Engineer: The target is an XRE family transcriptional regulator from Pseudomonadota, possibly just one domain of it. Our antibody Fv sits against a site made of helices and a connecting loop.

The target sequence is: MTNFGKELRKIRLDLGITLYDMASAIGVSSAMLSSVETGKKPAPAQMVEQLASRYPQVKARYSEFASLADQTKTDVKVRLGSDQKANELAVAFARKFDELSAQDIQDLMAVFKRKP

The starting heavy and light chains are: VH: QVQLQQSGPELVKPGASVKISCKASGYTSTDIFINWVKQRPGQGLEWIGRIVLNDSHTNYSEKFKGKATLTADKSSSTAYMHLSSLTSVDSAVYFCARRNDVHTPEEDKIYWGQGTSVTVSS VL: DILLTQSPAILSVSPGERVSLSCRASQSVRNFLHWYQQRTNGSPRPLIKYATNLVSGIPSRFSGSGSGTDFTLNINSVESEDIADYFCQQHSGGPLTFGAGTKLELK

A model of the two together, with the target as the first chain:
Amino acid sequence: MTNFGKELRKIRLDLGITLYDMASAIGVSSAMLSSVETGKKPAPAQMVEQLASRYPQVKARYSEFASLADQTKTDVKVRLGSDQKANELAVAFARKFDELSAQDIQDLMAVFKRKP
Amino acid sequence: QVQLQQSGPELVKPGASVKISCKASGYTSTDIFINWVKQRPGQGLEWIGRIVLNDSHTNYSEKFKGKATLTADKSSSTAYMHLSSLTSVDSAVYFCARRNDVHTPEEDKIYWGQGTSVTVSS
Amino acid sequence: DILLTQSPAILSVSPGERVSLSCRASQSVRNFLHWYQQRTNGSPRPLIKYATNLVSGIPSRFSGSGSGTDFTLNINSVESEDIADYFCQQHSGGPLTFGAGTKLELK
């Protein structure tokens, strides 16, 4: 189960509702919601907004749920600006992403955690 | 076959405590919600709270915070409700009701225990 | 908490009559509403799930309708075995709430 799915399950437990109840409320099939939660499909672009419109618990944590939903995707887009060195980093990252070791990922995450 | 079996009737004195059990039969890998409900004679149903058997996640009605404490034993599939500082208004039948996490409305089967009568005598 | 108001409180009918029982919610519960039957000294028996879905094993003379705030339980042709209390319950999230019930009696 993805981190997105784990947090949605926690909301369902707090509310005492089933996966079917949540899927029905946001207008998706149970199969779609289950597939997104288990990582079989990426979260559709509208899903966090649909959840937030129905569940204040998601609305109050919107940016967190948006980030968790982005983590279900198989690709991300990075807007490149005019900084040549930043653009070189983005391209190198995209090209070498599949070659990163667990240690490399840990080191990169440490750099990002230092940014406020 | 019985899906929820509750413990037997209780006769207690004011100020005492009681612990009611609700045993769910049948294993499932999905979350099992156990809701507890109070019914006084000739009156409607009041929700007390809910526990998830898998991880003991709990939610309480505001009216019953401090009165009821819900616990679960995952290995025996049993939910418990502890009622403290009993008075005559706590005399009632207490039900547990089971609902599993489901993906379709056809799977959404709702089971109620037989009820446990609690009598607080002065 | 979502208040469920049932009417009438008591309904006296003859066998074979069609009856309609009302449940009104203080705010929308969408279709997250169940109907129950409770006989004297009995446990609640589910009749209708999700406002309209007949529970397996319940006679087809029972049906449910409505969504949002206004819900109806229908019994197409009342039988003597239908003498009981009937109540609605919402499950839209958070605290569960129940209607006070309608008592169905035979004339």
């Amino acid at each position: 189960m993805t981190n997105f799915g784990k947090e949605l399950r926690k909301i369902r437990l707090d509310l005492g509702i089933t996966l079917y109840d949540m899927a029905s409320a946001i207008g998706v099939s149970s199969a779609m919601l289950s597939s997104v939660e288990t990582g079989k499909k990426p979260a559709p672009a509208q899903m966090v907004e649909q959840l937030a419109s129905r569940y204040p618990q998601v609305k109050a944590r919107y940016s967190e749920f948006a980030s968790l939903a982005d983590q279900t995707k198989t690709d991300v887009k990075v807007r490149l600006g005019s900084d040549q060195k930043a653009n070189e980093l983005a391209v190198a990252f995209a090209r070498k992403f599949d070659e990163l070791s667990a240690q490399d990922i840990q080191d990169l995450m440490a750099v990002f955690k230092r940014k406020p | 076959q019985v899906q929820l079996q509750q413990s037997g009737p209780e006769l207690v004195k004011p100020g005492a405590s009681v612990k009611i059990s609700c045993k769910a039969s049948g294993y499932t890998s999905t979350d099992i919600f156990i809701n507890w409900v109070k019914q006084r004679p000739g009156q409607g149903l009041e929700w007390i709270g809910r526990i998830v058997l898998n991880d003991s996640h709990t939610n309480y009605s505001e009216k019953f915070k401090g009165k009821a404490t819900l616990t679960a034993d995952k290995s025996s599939s049993t939910a418990y409700m502890h009622l403290s500082s009993l008075t005559s208004v706590d005399s009632a039948v207490y039900f547990c009701a089971r609902r599993n996490d489901v993906h379709t409305p056809e799977e959404d089967k709702i089971y109620w225990g037989q009820g446990t009568s609690v009598t607080v005598s002065s | 908490d979502i208040l469920l108001t049932q009417s009438p409180a008591i309904l006296s009918v003859s066998p074979g009559e069609r009856v309609s029982l009302s449940c009104r919610a203080s705010q929308s519960v969408r279709n997250f509403l169940h109907w129950y039957q409770q006989r004297t000294n009995g446990s609640p028996r589910p009749l209708i799930k999700y406002a309209t879905n007949l529970v397996s094993g319940i006679p087809s003379r029972f049906s449910g309708s409505g969504s949002g705030t206004d819900f109806t339980l229908n019994i197409n042709s009342v039988e003597s075995e239908d003498i009981a209390d009937y109540f609605c319950q919402q499950h839209s999230g958070g605290p569960l709430t129940f209607g006070a019930g309608t008592k169905l009696e035979l004339k």

Analyst: Numbering runs sequentially along each chain. Residues labelled heavy or light belong to the antibody, and the others to the target. Every structure and binding outcome here is computed, not measured.

Engineer: The first round changes heavy F to E at position 33, heavy P to W at 105 and light R to H at 30. Would that help or hurt?

Analyst: Hurt, by prediction. Heavy W105 reaches L19, S30 and S34, and light H30 hydrogen-bonds to R54. But heavy E33 gives up the ring's packing on L13, G16 and I17, and heavy D31 loses its salt bridge with R9. Those losses may outweigh the gains.

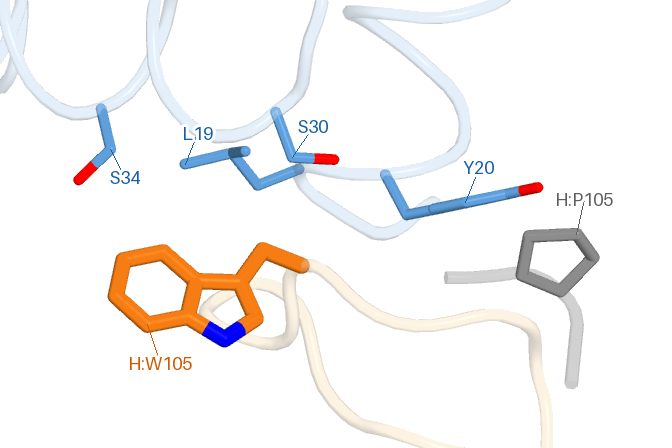
Heavy P to W at 105 near L19, Y20, S30 and S34, with the old side chain gray, the new one orange and the target blue. Throughout, dashed lines are the polar contacts of just the one model drawn; a bond that most other predictions lack is treated as absent in the text.

Engineer: Is heavy P to K at position 105, alone, worse than the parent?

Analyst: No, their predicted binding is comparable. Proline only grazes Y20, whereas lysine rests on S30 and S34 and makes a backbone hydrogen bond to S30. Heavy T104 also gains a backbone bond with Y20. These additions bring no clear benefit, so the parent stays.

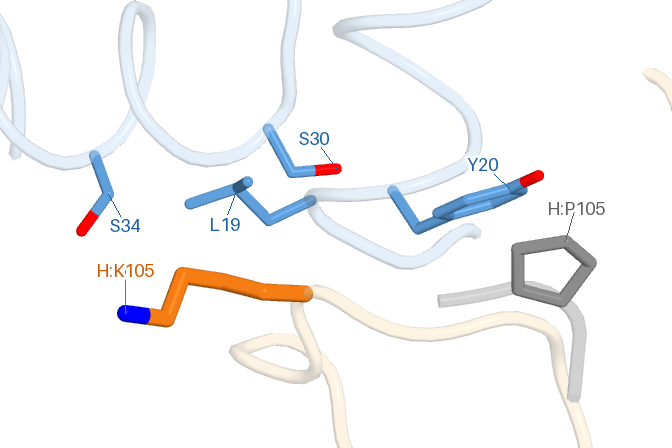
Heavy P to K at 105, with L19, Y20, S30 and S34.

Engineer: Do heavy F to W at position 33, heavy R to H at 50 and light H to Y at 91 reduce affinity?

Analyst: No, predicted affinity stays about level. Heavy W33 preserves the aromatic packing, adding T18 and a bond to the L13 backbone. Heavy H50 still bonds to the D14 backbone but leaves G16, and light 91 stays peripheral. Light G94 loses its backbone bond with L15, so gains and losses may cancel. The parent is unchanged.

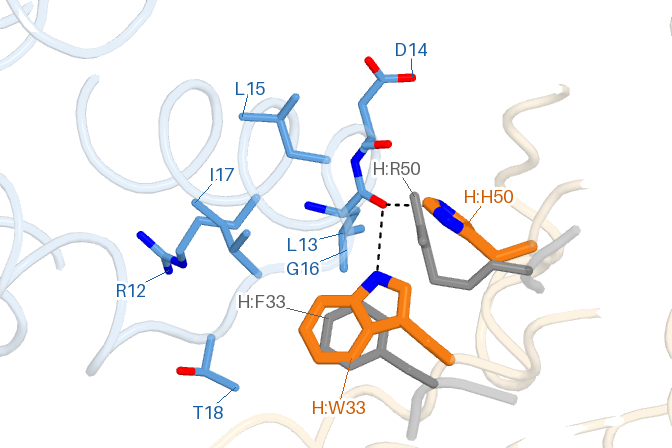
Heavy F to W at 33 and R to H at 50, beside target residues R12 through T18.

Engineer: Does light G to W at position 93 strengthen the hold?

Analyst: No, modelled binding gets much weaker. Glycine lies just within reach of L15 and I17. Tryptophan instead leans on R54, Y55 and P56, and light G94 loses its bond with L15. The bulky ring probably displaces a loop that needs to lie close.

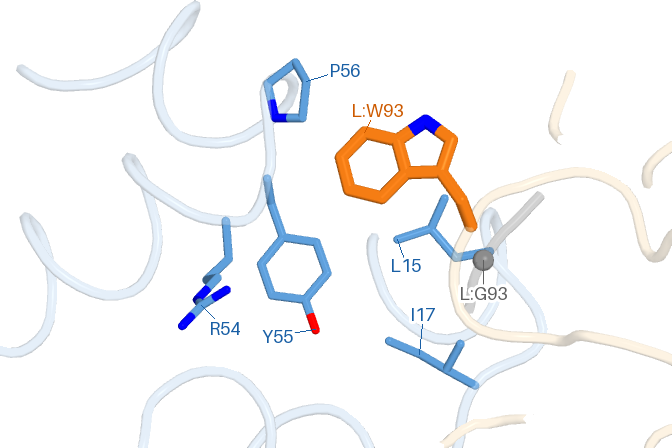
Light G to W at 93, with L15, I17, R54, Y55 and P56.

Engineer: What do heavy V to S at position 102, light F to W at 32 and light Y to F at 50 do to affinity?

Analyst: They reduce it sharply in the prediction. Heavy S102 trades packing on T18 for a backbone bond with Y20, while light W32 still covers D21 and A25. Light F50 lacks the hydroxyl that bonds to D21 and also loses the packing on Y20. That is a plausible cause, though it isn't isolated.

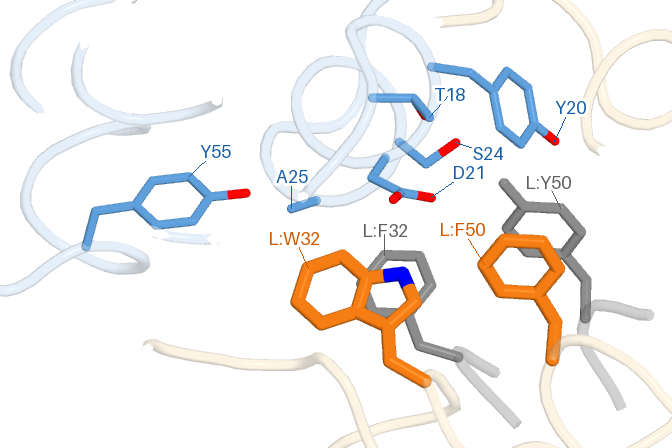
Light F to W at 32 and Y to F at 50, near Y20, D21, S24 and A25.

Engineer: Would heavy F to L at position 33, R to Y at 50 and D to T at 101 help or hurt?

Analyst: Hurt badly, the prediction says. In the parent, heavy F33 and R50 grip the stretch from L13 to I17, and heavy D101 skims T18. The variant has no reliable placement on the target, so its contacts can't tell us which replacement matters.

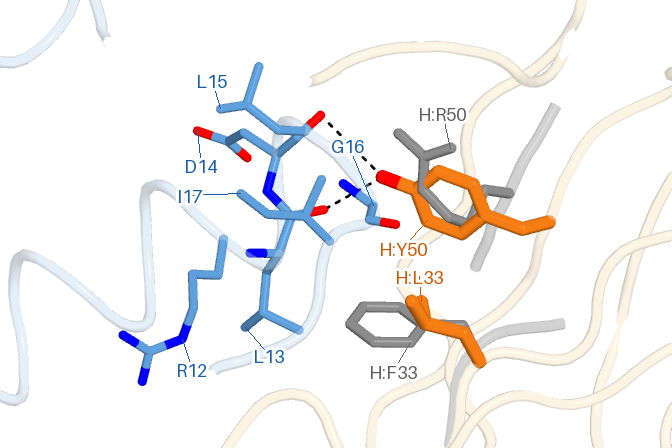
Heavy R to Y at 50 and F to L at 33, beside target residues R12 through I17.

Engineer: Is light Y to V at position 50 worse than the parent?

Analyst: Yes, it is predicted to be far worse. Tyrosine lays its ring against Y20 and donates a hydrogen bond to D21. Valine, short and without a hydroxyl, keeps no consistent contact. As a lone replacement, it is good evidence that this tyrosine anchors the interface.

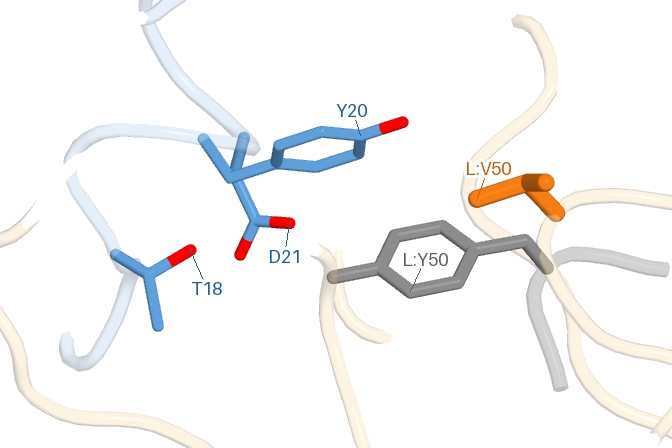
Light Y to V at 50, with T18, Y20 and D21.

Engineer: Next come heavy D to L at position 31, heavy T to A at 104, light F to S at 32 and light Y to W at 50. Do they reduce affinity?

Analyst: Yes, expected affinity falls steeply, and no dependable pose emerges. The replacements remove the charge that pairs with R9, the ring covering D21 and A25, and the hydroxyl bonding to D21. Any of these could contribute.

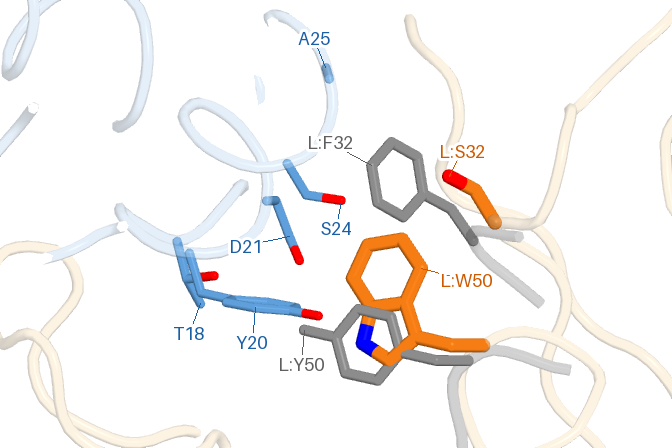
Light Y to W at 50 and F to S at 32, overlaid on the parent's pose near Y20, D21 and A25.

Engineer: Does heavy T to S at position 104 strengthen the hold?

Analyst: Yes, it strengthens predicted binding, and this becomes the parent. Threonine only brushes Y20, while serine makes a backbone-to-backbone hydrogen bond with it. Shedding the methyl branch may help the loop settle. The same bond appears in the second round without benefit, though, so it can't be the whole explanation.

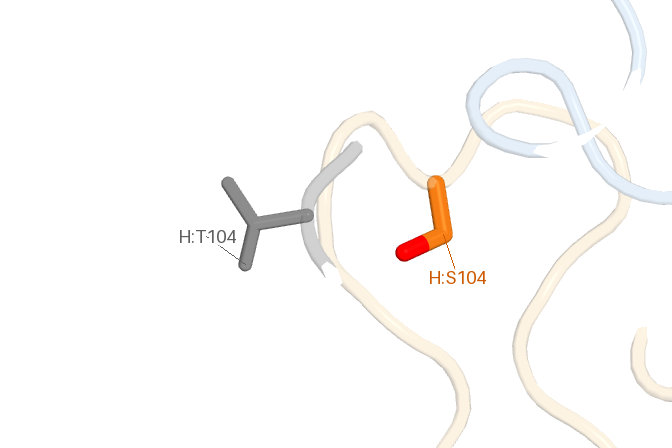
Heavy T to S at 104, with no target residue near enough to be drawn.

Engineer: What do heavy N to F at position 59, light R to Q at 30, light G to F at 93 and light G to Y at 94 do to affinity?

Analyst: They lower computed affinity greatly. Light Q30 replaces a like-charge encounter with R54 by a hydrogen bond, and heavy F59 stays marginal. Light F93 meets R54, and light Y94 swaps the backbone bond with L15 for side-chain contacts on L15 and G16. Heavy R50 loses its hold on both. Crowding at the former glycines is a likely cause.

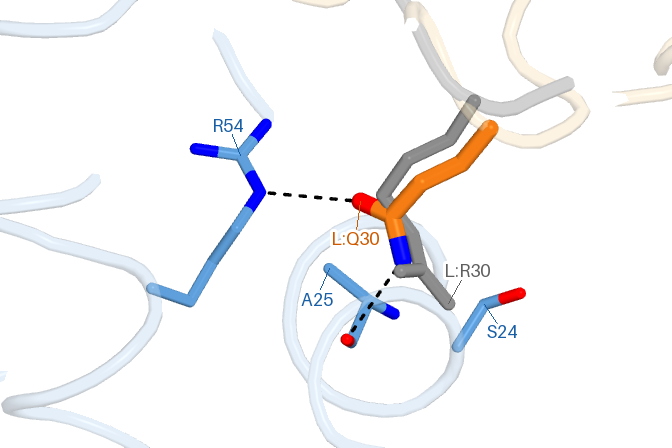
Light R to Q at 30, with S24, A25 and R54.

Engineer: Would heavy N to K at position 59, S to L at 104, P to L at 105 and E to S at 107 help or hurt?

Analyst: Hurt considerably, in the model. Heavy K59 gains a salt bridge with D14, the leucines add packing on T18 and L19, and heavy S107 still meets Y20. However, heavy H57 loses its bond to D14, and heavy V102 its backbone bond to R12. The contacts don't clearly account for so large a drop.

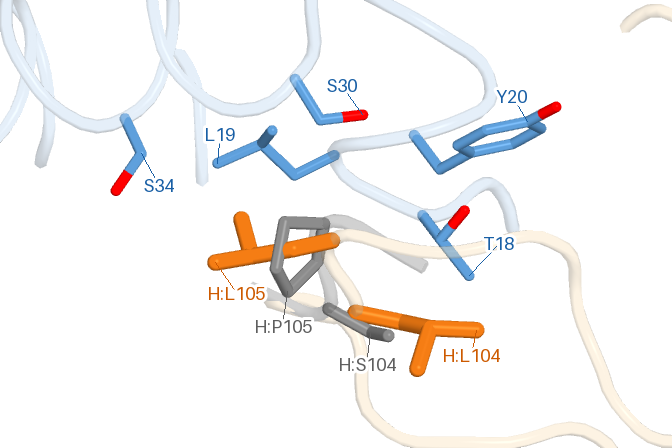
Heavy P to L at 105 and S to L at 104, with T18, L19, Y20, S30 and S34.

Engineer: Is light G to L at position 94, by itself, worse than the parent?

Analyst: Yes, much worse by prediction. Leucine touches L15 and G16 but forfeits glycine's backbone bond with L15. Heavy R50 shifts its bonding from the D14 and L15 backbones to L13, and heavy D108 ends up near the like-charged D21. Adding bulk here seems to disturb both chains' fit.

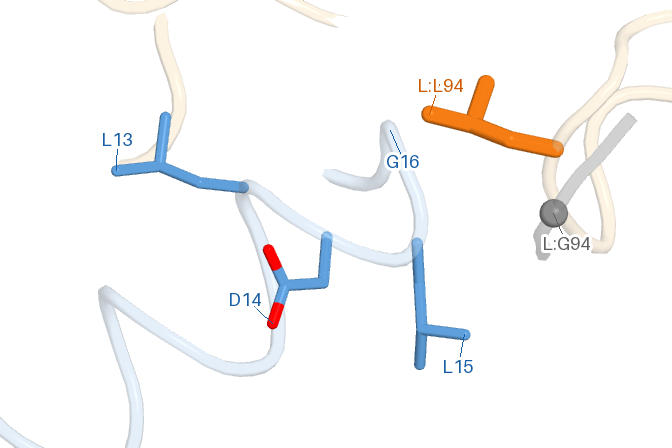
Light G to L at 94, with L13, D14, L15 and G16.

Engineer: Do heavy F to Y at position 33, H to M at 103 and P to E at 105 reduce affinity?

Analyst: No, they raise predicted affinity, and all three carry forward. Heavy Y33 retains the ring's packing and adds hydrogen bonds to the R12 and I17 backbones. Heavy M103 still lies on M1 and R9, though without histidine's bond to R9, and heavy E105 adds a bond to S34. The tyrosine suits this loop chemically, but the credit belongs to the set.

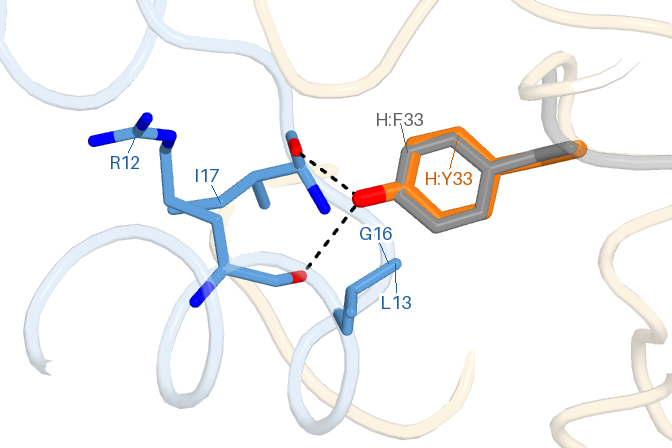
Heavy F to Y at 33, with R12, L13, G16 and I17.

Engineer: Do heavy R to P at position 50, V to A at 102, E to I at 106 and E to M at 107 strengthen the hold?

Analyst: No, predicted binding gets far weaker, with no trustworthy pose. Proline can't supply arginine's bonds to the D14 and L15 backbones, and alanine offers less than valine to R9, R12 and L13. The glutamates sit by Y20 in the parent. The individual effects can't be separated.

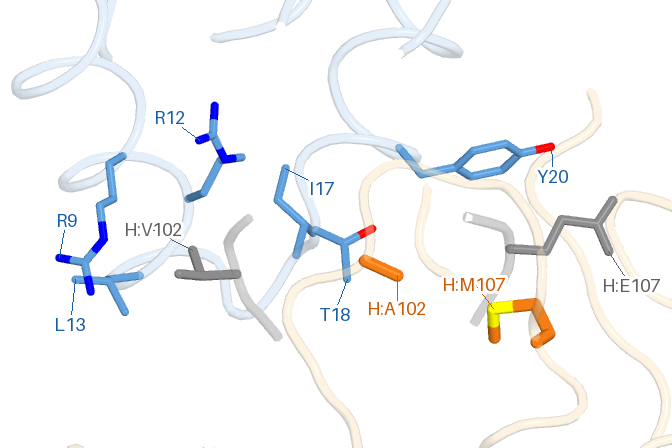
Heavy V to A at 102 and E to M at 107, overlaid on the parent's pose near R9, R12, L13 and Y20.

Engineer: What do heavy S to L at position 29, heavy E to I at 105, light R to L at 30 and light H to F at 91 do to affinity?

Analyst: They raise it in the prediction, giving a new parent. Light L30 lies against A25 and R54 without arginine's positive charge, which may relieve repulsion. Heavy I105 keeps the backbone bond to S30 but lets go of S34. Heavy L29 has no stable contact, and light F91 hardly any. No single replacement can claim the gain.

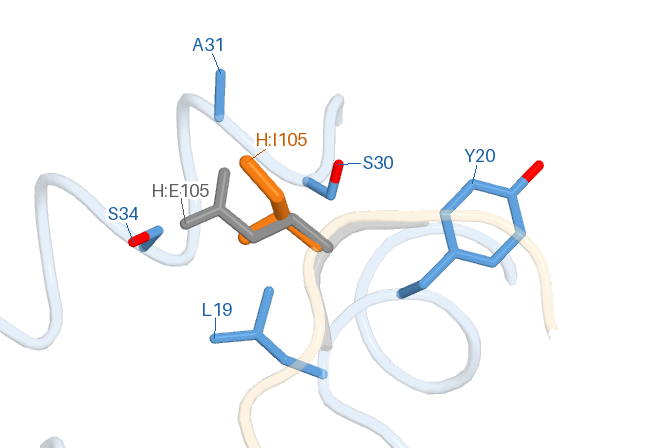
Heavy E to I at 105, with L19, Y20, S30, A31 and S34.

Engineer: Which design is best overall?

Analyst: That one, predicted to bind far better than the start, with a confidently modelled interface. It carries heavy L29, Y33, M103, S104 and I105, plus light L30 and F91.

Its sequence is: VH: QVQLQQSGPELVKPGASVKISCKASGYTLTDIYINWVKQRPGQGLEWIGRIVLNDSHTNYSEKFKGKATLTADKSSSTAYMHLSSLTSVDSAVYFCARRNDVMSIEEDKIYWGQGTSVTVSS VL: DILLTQSPAILSVSPGERVSLSCRASQSVLNFLHWYQQRTNGSPRPLIKYATNLVSGIPSRFSGSGSGTDFTLNINSVESEDIADYFCQQFSGGPLTFGAGTKLELK

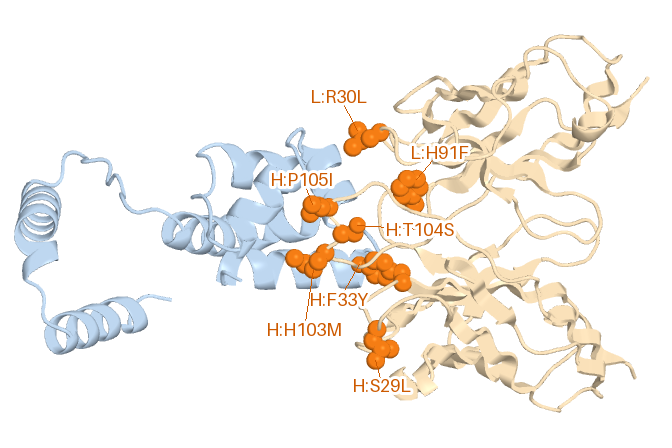
The final complex, with the target pale blue, the antibody pale orange and the changed side chains as orange spheres.

Engineer: So what does this target want from a binder?

Analyst: The predictions favor an aromatic ring at heavy 33 over L13, G16 and I17, with heavy R50 bonding to the neighboring backbone. They favor light Y50 against Y20 and D21, supported by light F32, and salt bridges from heavy D31 to R9 and heavy R99 to D21. Heavy V102 and a small serine at heavy 104 lay their backbone along L19 and Y20. Heavy 105 accepts varied side chains, and an uncharged light 30 may suit R54, though that is never isolated.

They disfavor bulk at light G93 or G94 and giving up the tyrosine at light 50. Extra contacts tend not to pay when they disturb these anchors.